The target is a DUF1987 domain-containing protein from a Bacteroidota bacterium: MNPLSIKGTEDMPEVIMDKENGIFKVSGNSFSDDPISTFKPIFDWVDEYIKAPNSETVLEIKMNYMNTASSKQITELLMRFKKAEAASNVLVKWHYDKMDDDMKFDGETLKAVVQMNFDLLEY

The starting binder is a nanobody: QVQLVESGGALVQPGGSLRLSCAASGFTVSLYTMRWYRQAPGKEREWVAGMTADGDVISYEDSVKGRFTISRDDARNTVYLQMNSLKPEDTAVYYCNVNIGRNYWGQGTQVTVSS

Backbone model:
């Protein structure tokens, strides 16, 4: 399965999805007013991955900023990875800056909603 | 307190069938991903089958596809593994598993397939 690599910009997140090396990361900024198009290649990759996932799947989320529409897409991403749980131990690592109370709150809210193994990690 | 209790393991002949049960307490099985694993003597524990919450996704290890069926009874809070066309290589201790912040395991039930 070919890895997915999207270089981040001021408006779009960096994405690394690499099954063979066990790397699943989304980081940076998401300001897009069309986040559905931004996230579609990621969703397509994950939908293929969950058909035959690794025995361990650690998804790392480290956002500096995301708008409301992007938050909805991150939630959808987590829900797609949750489907791998039938065959994989899935863990979400949500990284938030110590000074970013909004990102901490978003992580806490998602943890309660998605019902996944979910670590909140301050940096 | 999360608890899982497996039962139904037995000695059967090749080609036979068994149904394993995993009685759960301390959580609602329909809200979490439930899995079966097995461990043969001298080998590592391996994944066999899994069912996500509400049965949205069901997956099987390749060597058991078409022979094993995972299911659940929400009223009894119990997960099952129906094992058909059993082979000697299916001989193992079978474990039920749930991950709720950490992995929880039952004590296991022995399945032996032998003439």

The site centres on two stretches of the target: a helix end running from K82 through A87 into S88 and N89, and a loop of Q115, M116 and N117. Numbering is sequential along each chain, with no antibody scheme. Every structure and binding effect here is a computed estimate, untested by experiment.

We begin with D to E at position 56, in the binder's CDR2, where the aspartate only grazes target K83. The modelled interaction is essentially unchanged, so the starting nanobody remains our working design. Despite its extra reach, glutamate finds no steady partner.

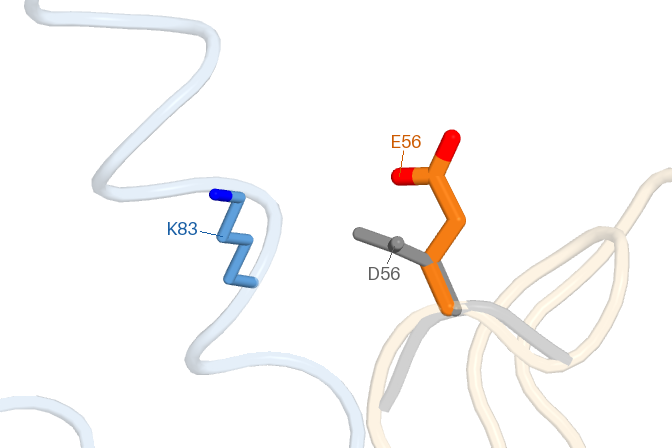
D to E at position 56, with the old side chain gray, the new one orange and target K83 blue. The close-ups each come from a single predicted structure, whose polar contacts are dashed; only those that persist from model to model count as bonds in the text.

Next is T to G at position 33, in CDR1. The threonine rests against target E85 and hydrogen-bonds to it. The modelled interaction gets stronger, and this candidate becomes the working design. Glycine bonds to E85 through its backbone. Binder R35 gains contact with target A87, and binder N99 adds hydrogen bonds to target N89 and N117, although binder W47 no longer lies against target A86. Removing the branched side chain may let its neighbours settle differently.

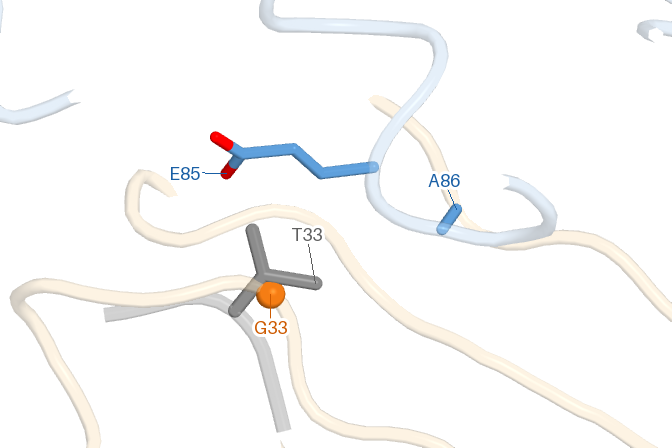
T to G at position 33, beside target E85 and A86.

In CDR3 we come to G to W at position 101, whose backbone hydrogen-bonds to target N117. The modelled interaction holds about level, and the swap is not kept. Tryptophan preserves that bond and spreads over target L91, N117, F118 and D119, but binder R35 and N99 each give up some contact, perhaps offsetting the gain.

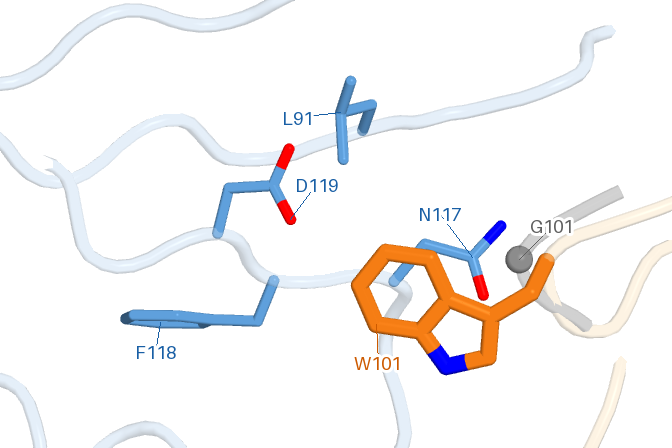
G to W at position 101, with target L91, N117, F118 and D119.

Now take R to Y at position 35. This CDR1 arginine hydrogen-bonds to target N89 and the backbones of E85 and S88, and lies against A86 and A87. The modelled interaction gets much weaker, with no reliable bound arrangement. Tyrosine probably cannot replace arginine's spread of hydrogen-bond donors, which suits the exposed carbonyls at a helix end.

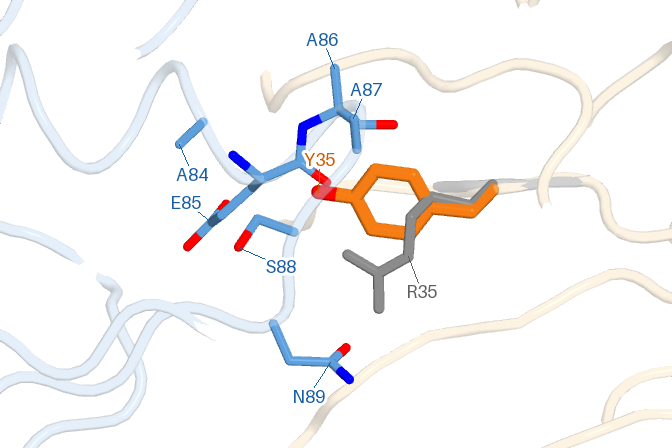
R to Y at position 35, laid onto the earlier pose beside target A84 through N89.

What about I to Y at position 100, where the CDR3 isoleucine just brushes target N117? The result is a far weaker modelled interaction, and the binder cannot be placed with confidence. The ring may be too bulky, though so faint an original contact explains little.

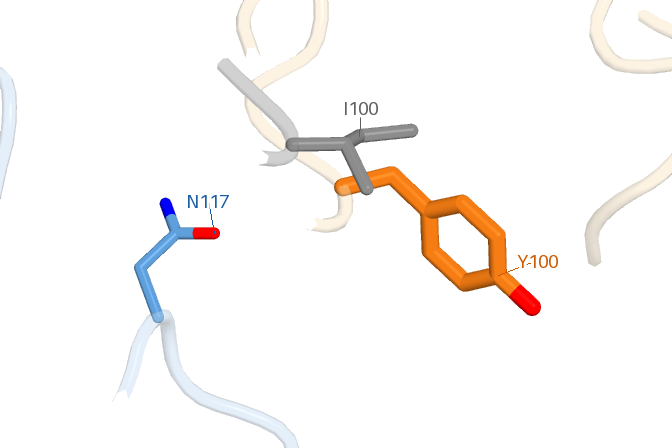
I to Y at position 100, near target N117.

Next door is N to V at position 99. The asparagine hydrogen-bonds to target N89 and N117. The modelled interaction strengthens, and V99 joins G33 in the working design. The binder shifts, with valine lying against target E85 and M116. Binder I100 now rests on target Q115, binder D54 forms a salt bridge with target K83, and binder G101 releases target N117. A small nonpolar side chain plausibly suits the methionine, though the gain may come from the whole rearrangement.

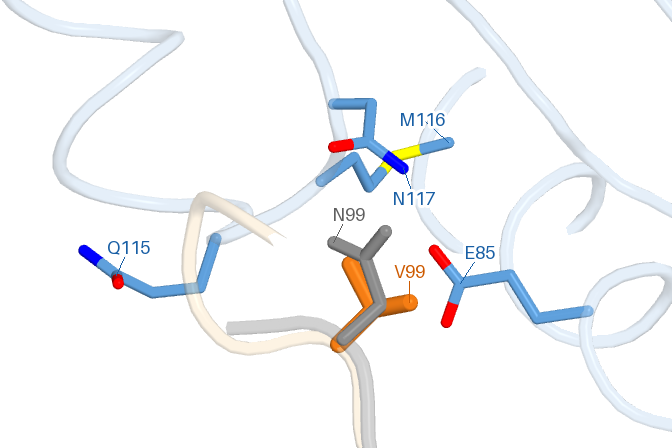
N to V at position 99, with the old binder laid onto the new pose beside target E85, Q115, M116 and N117.

In this pose we revisit G to W at position 101, where glycine now makes a backbone-to-backbone hydrogen bond with target Q115. The modelled interaction weakens sharply. Tryptophan loses that bond and only skims target M116 and N117, even as binder Y32 picks up Q115. The shifted loop seems unable to accommodate a ring it tolerated before.

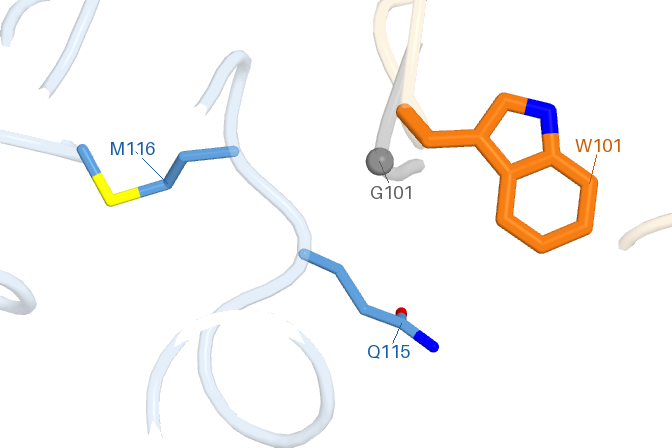
G to W at position 101, with target Q115 and M116.

Over in CDR2 comes G to L at position 50, a glycine in faint contact with target A86. This makes the modelled interaction much weaker, leaving no dependable pose. Leucine may fill space that the target helix needs.

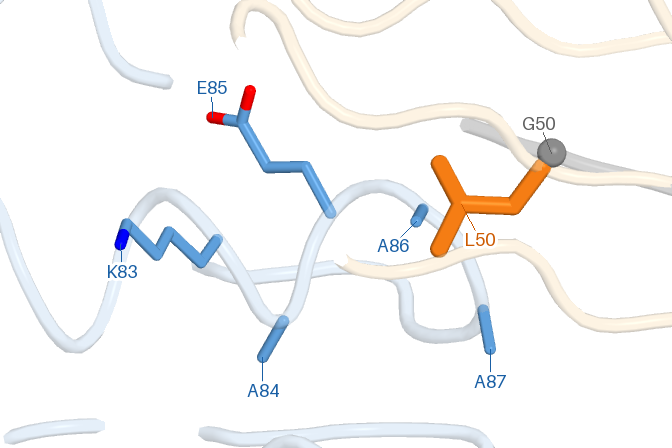
G to L at position 50, laid onto the earlier pose beside target K83 through A87.

The next candidate carries D to Q at position 54, the aspartate salt-bridged to target K83. The modelled interaction gets weaker. Glutamine hardly reaches the lysine, suggesting that the negative charge is what holds this pair together.

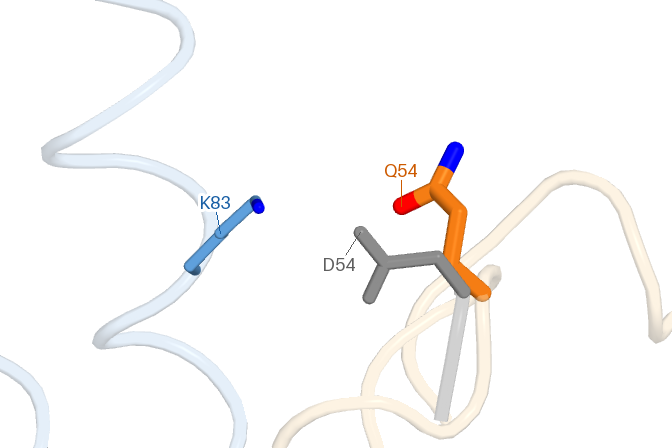
D to Q at position 54, facing target K83.

Consider G to S at position 101, again at the backbone bond to target Q115. The modelled interaction comes out far weaker. That bond survives, and binder Y32 adds another to Q115, but binder I100 loses its packing there. Even a small side chain appears to disturb how this loop sits.

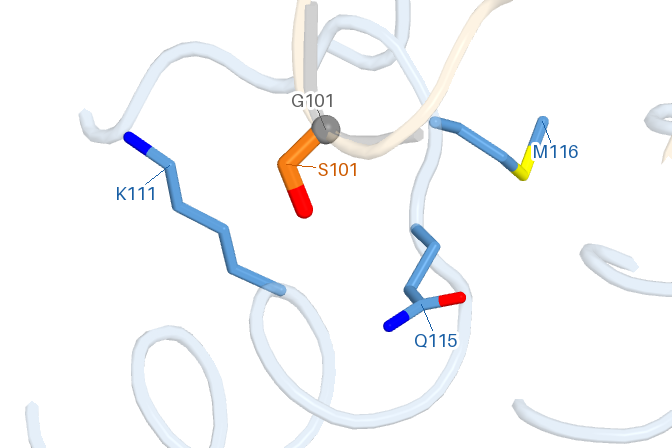
G to S at position 101, with target K111, Q115 and M116.

Then comes G to P at position 101, replacing the same partner of target Q115. We get a much weaker modelled interaction and no trustworthy placement. Proline restricts the backbone and lacks an amide hydrogen, and either could upset the pairing.

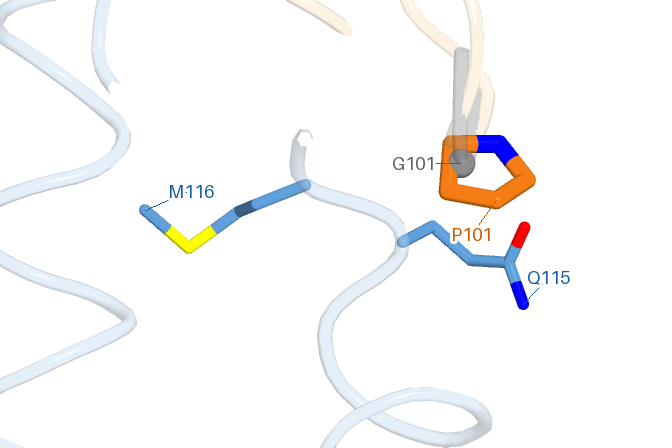
G to P at position 101, laid onto the earlier pose beside target Q115 and M116.

Back in CDR1 is R to Q at position 35, where arginine still bonds to target E85, S88 and N89. The modelled interaction weakens greatly, and no convincing complex emerges. Glutamine can donate hydrogen bonds, but it probably lacks the reach and charge needed here.

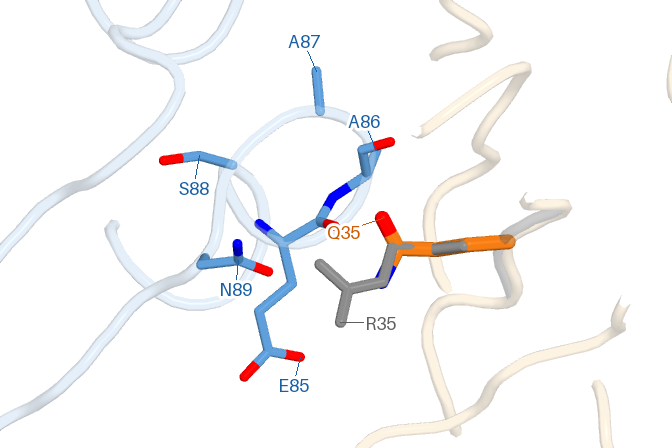
R to Q at position 35, laid onto the earlier pose beside target E85 through N89.

Now we have D to Q at position 56, an aspartate that in the working design forms a salt bridge with target K83. The modelled interaction becomes far weaker, with the pose uncertain. Charge is the likely reason, consistent with glutamate being tolerated, although that was before the binder shifted.

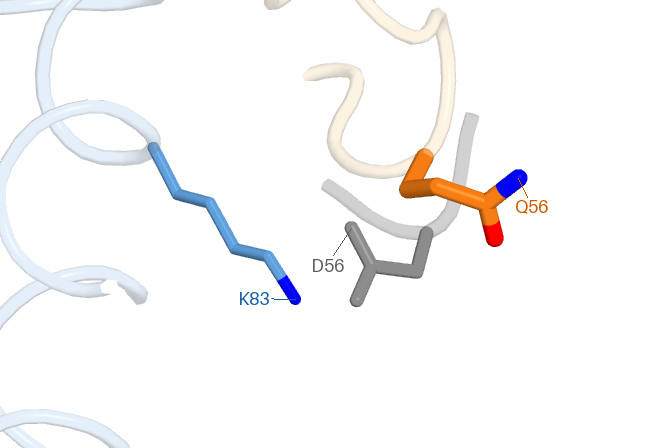
D to Q at position 56, facing target K83.

With I to S at position 100, the residue replaced is the one resting on target Q115. Here the modelled interaction is weaker. Serine makes only glancing contact, presumably because it offers too little nonpolar surface.

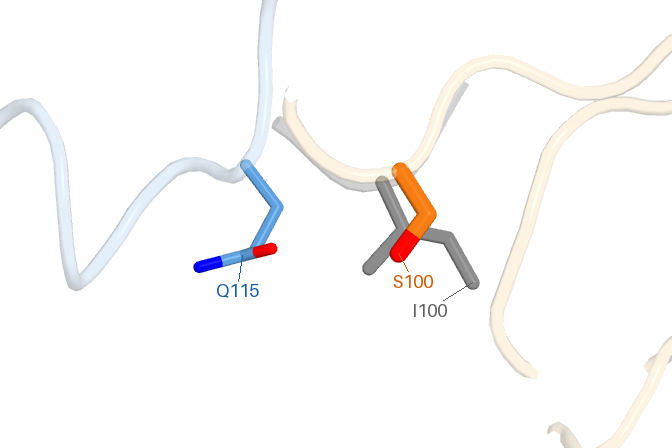
I to S at position 100, beside target Q115.

One residue along is G to I at position 101, the glycine paired with the backbone of target Q115. The modelled interaction gets much weaker, and the binder finds no clear placement. A branched side chain probably crowds the loop or limits its backbone angles.

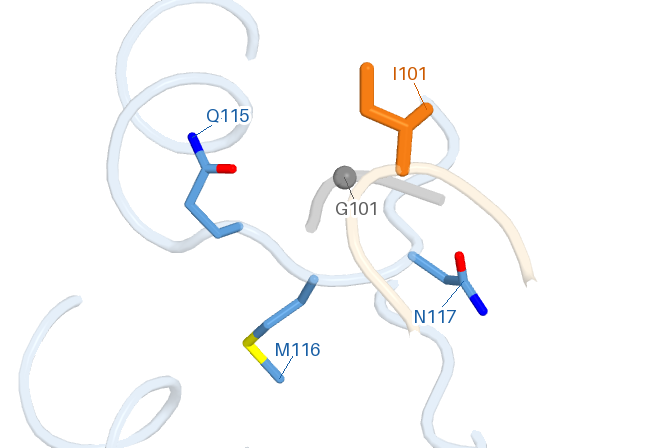
G to I at position 101, near target Q115, M116 and N117.

The working design still carries just G33 and V99 as we turn to G to N at position 33. In the present pose, this glycine has no steady hold on the target. The modelled interaction gets much stronger, and the swap is carried forward. Asparagine lies against target E85 and hydrogen-bonds both to it and to the backbone of target K82. Its amide seems to span partners that glycine cannot, and the original threonine engaged only E85.

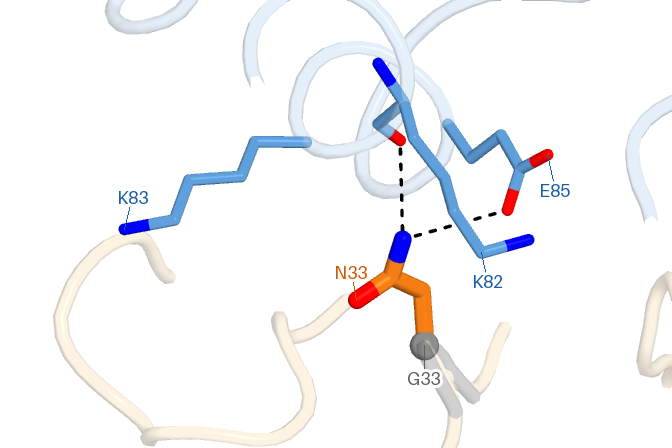
G to N at position 33, with target K82, K83 and E85.

On that background comes G to T at position 50, where glycine lightly touches target A86. The modelled interaction is far weaker, without a reliable pose. Threonine is smaller than leucine but may still crowd the helix.

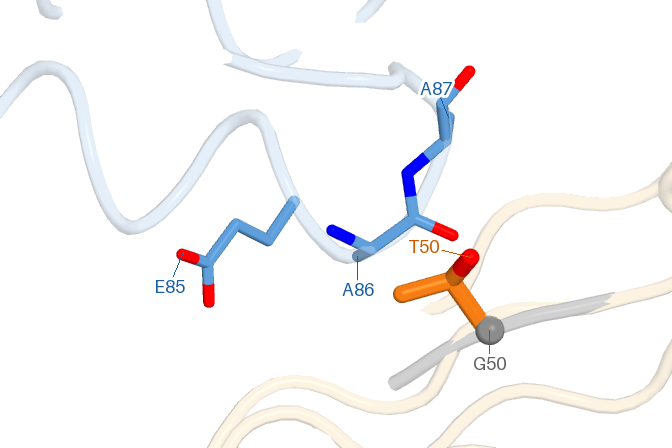
G to T at position 50, laid onto the earlier pose beside target E85, A86 and A87.

Another candidate has G to N at position 50, at that same light contact with target A86. The modelled interaction weakens steeply, and the placement is again uncertain. Polar and nonpolar replacements fare alike, which points to a lack of room.

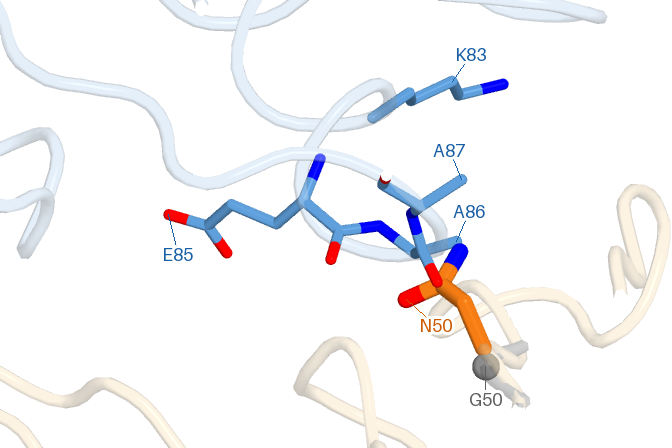
G to N at position 50, laid onto the earlier pose beside target K83, E85, A86 and A87.

The best design overall combines T to N at position 33 with N to V at position 99. Its interface is confidently predicted, and its modelled interaction is much stronger than that of the starting nanobody.

Here is its sequence: QVQLVESGGALVQPGGSLRLSCAASGFTVSLYNMRWYRQAPGKEREWVAGMTADGDVISYEDSVKGRFTISRDDARNTVYLQMNSLKPEDTAVYYCNVVIGRNYWGQGTQVTVSS

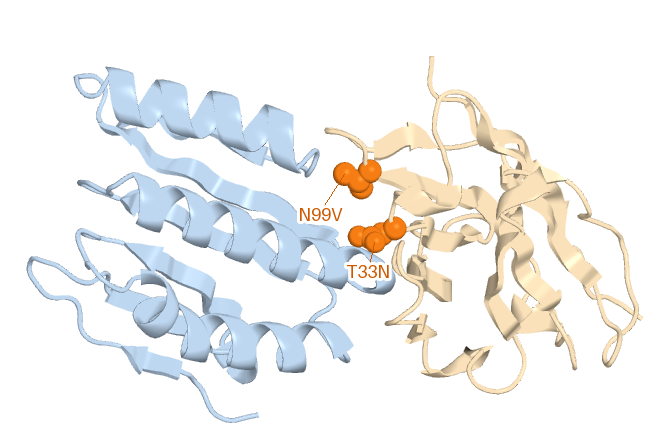
The whole final complex, with the target pale blue, the binder pale orange and the side chains that differ from the start as orange spheres.

So what does this target want? Around its helix end, the predictions favor well-placed hydrogen bonds: an asparagine at binder position 33 for target K82 and E85, and an arginine at 35 for target E85, S88 and N89. The binder's framework contributes too, with Y37 bonding to target N89 and W47 covering target A86 and A87. For target K83, they favor negative charges at binder positions 54 and 56, with T52 alongside. At the target loop, they favor aliphatic side chains, binder V99 against M116 and binder I100 against Q115, followed by a glycine at 101 to pair with the target backbone.

The predictions argue against replacing R35, neutralizing either aspartate, or trading I100 for a small polar residue or a large ring. In this pose, they also favor leaving binder positions 50 and 101 with no side chain at all.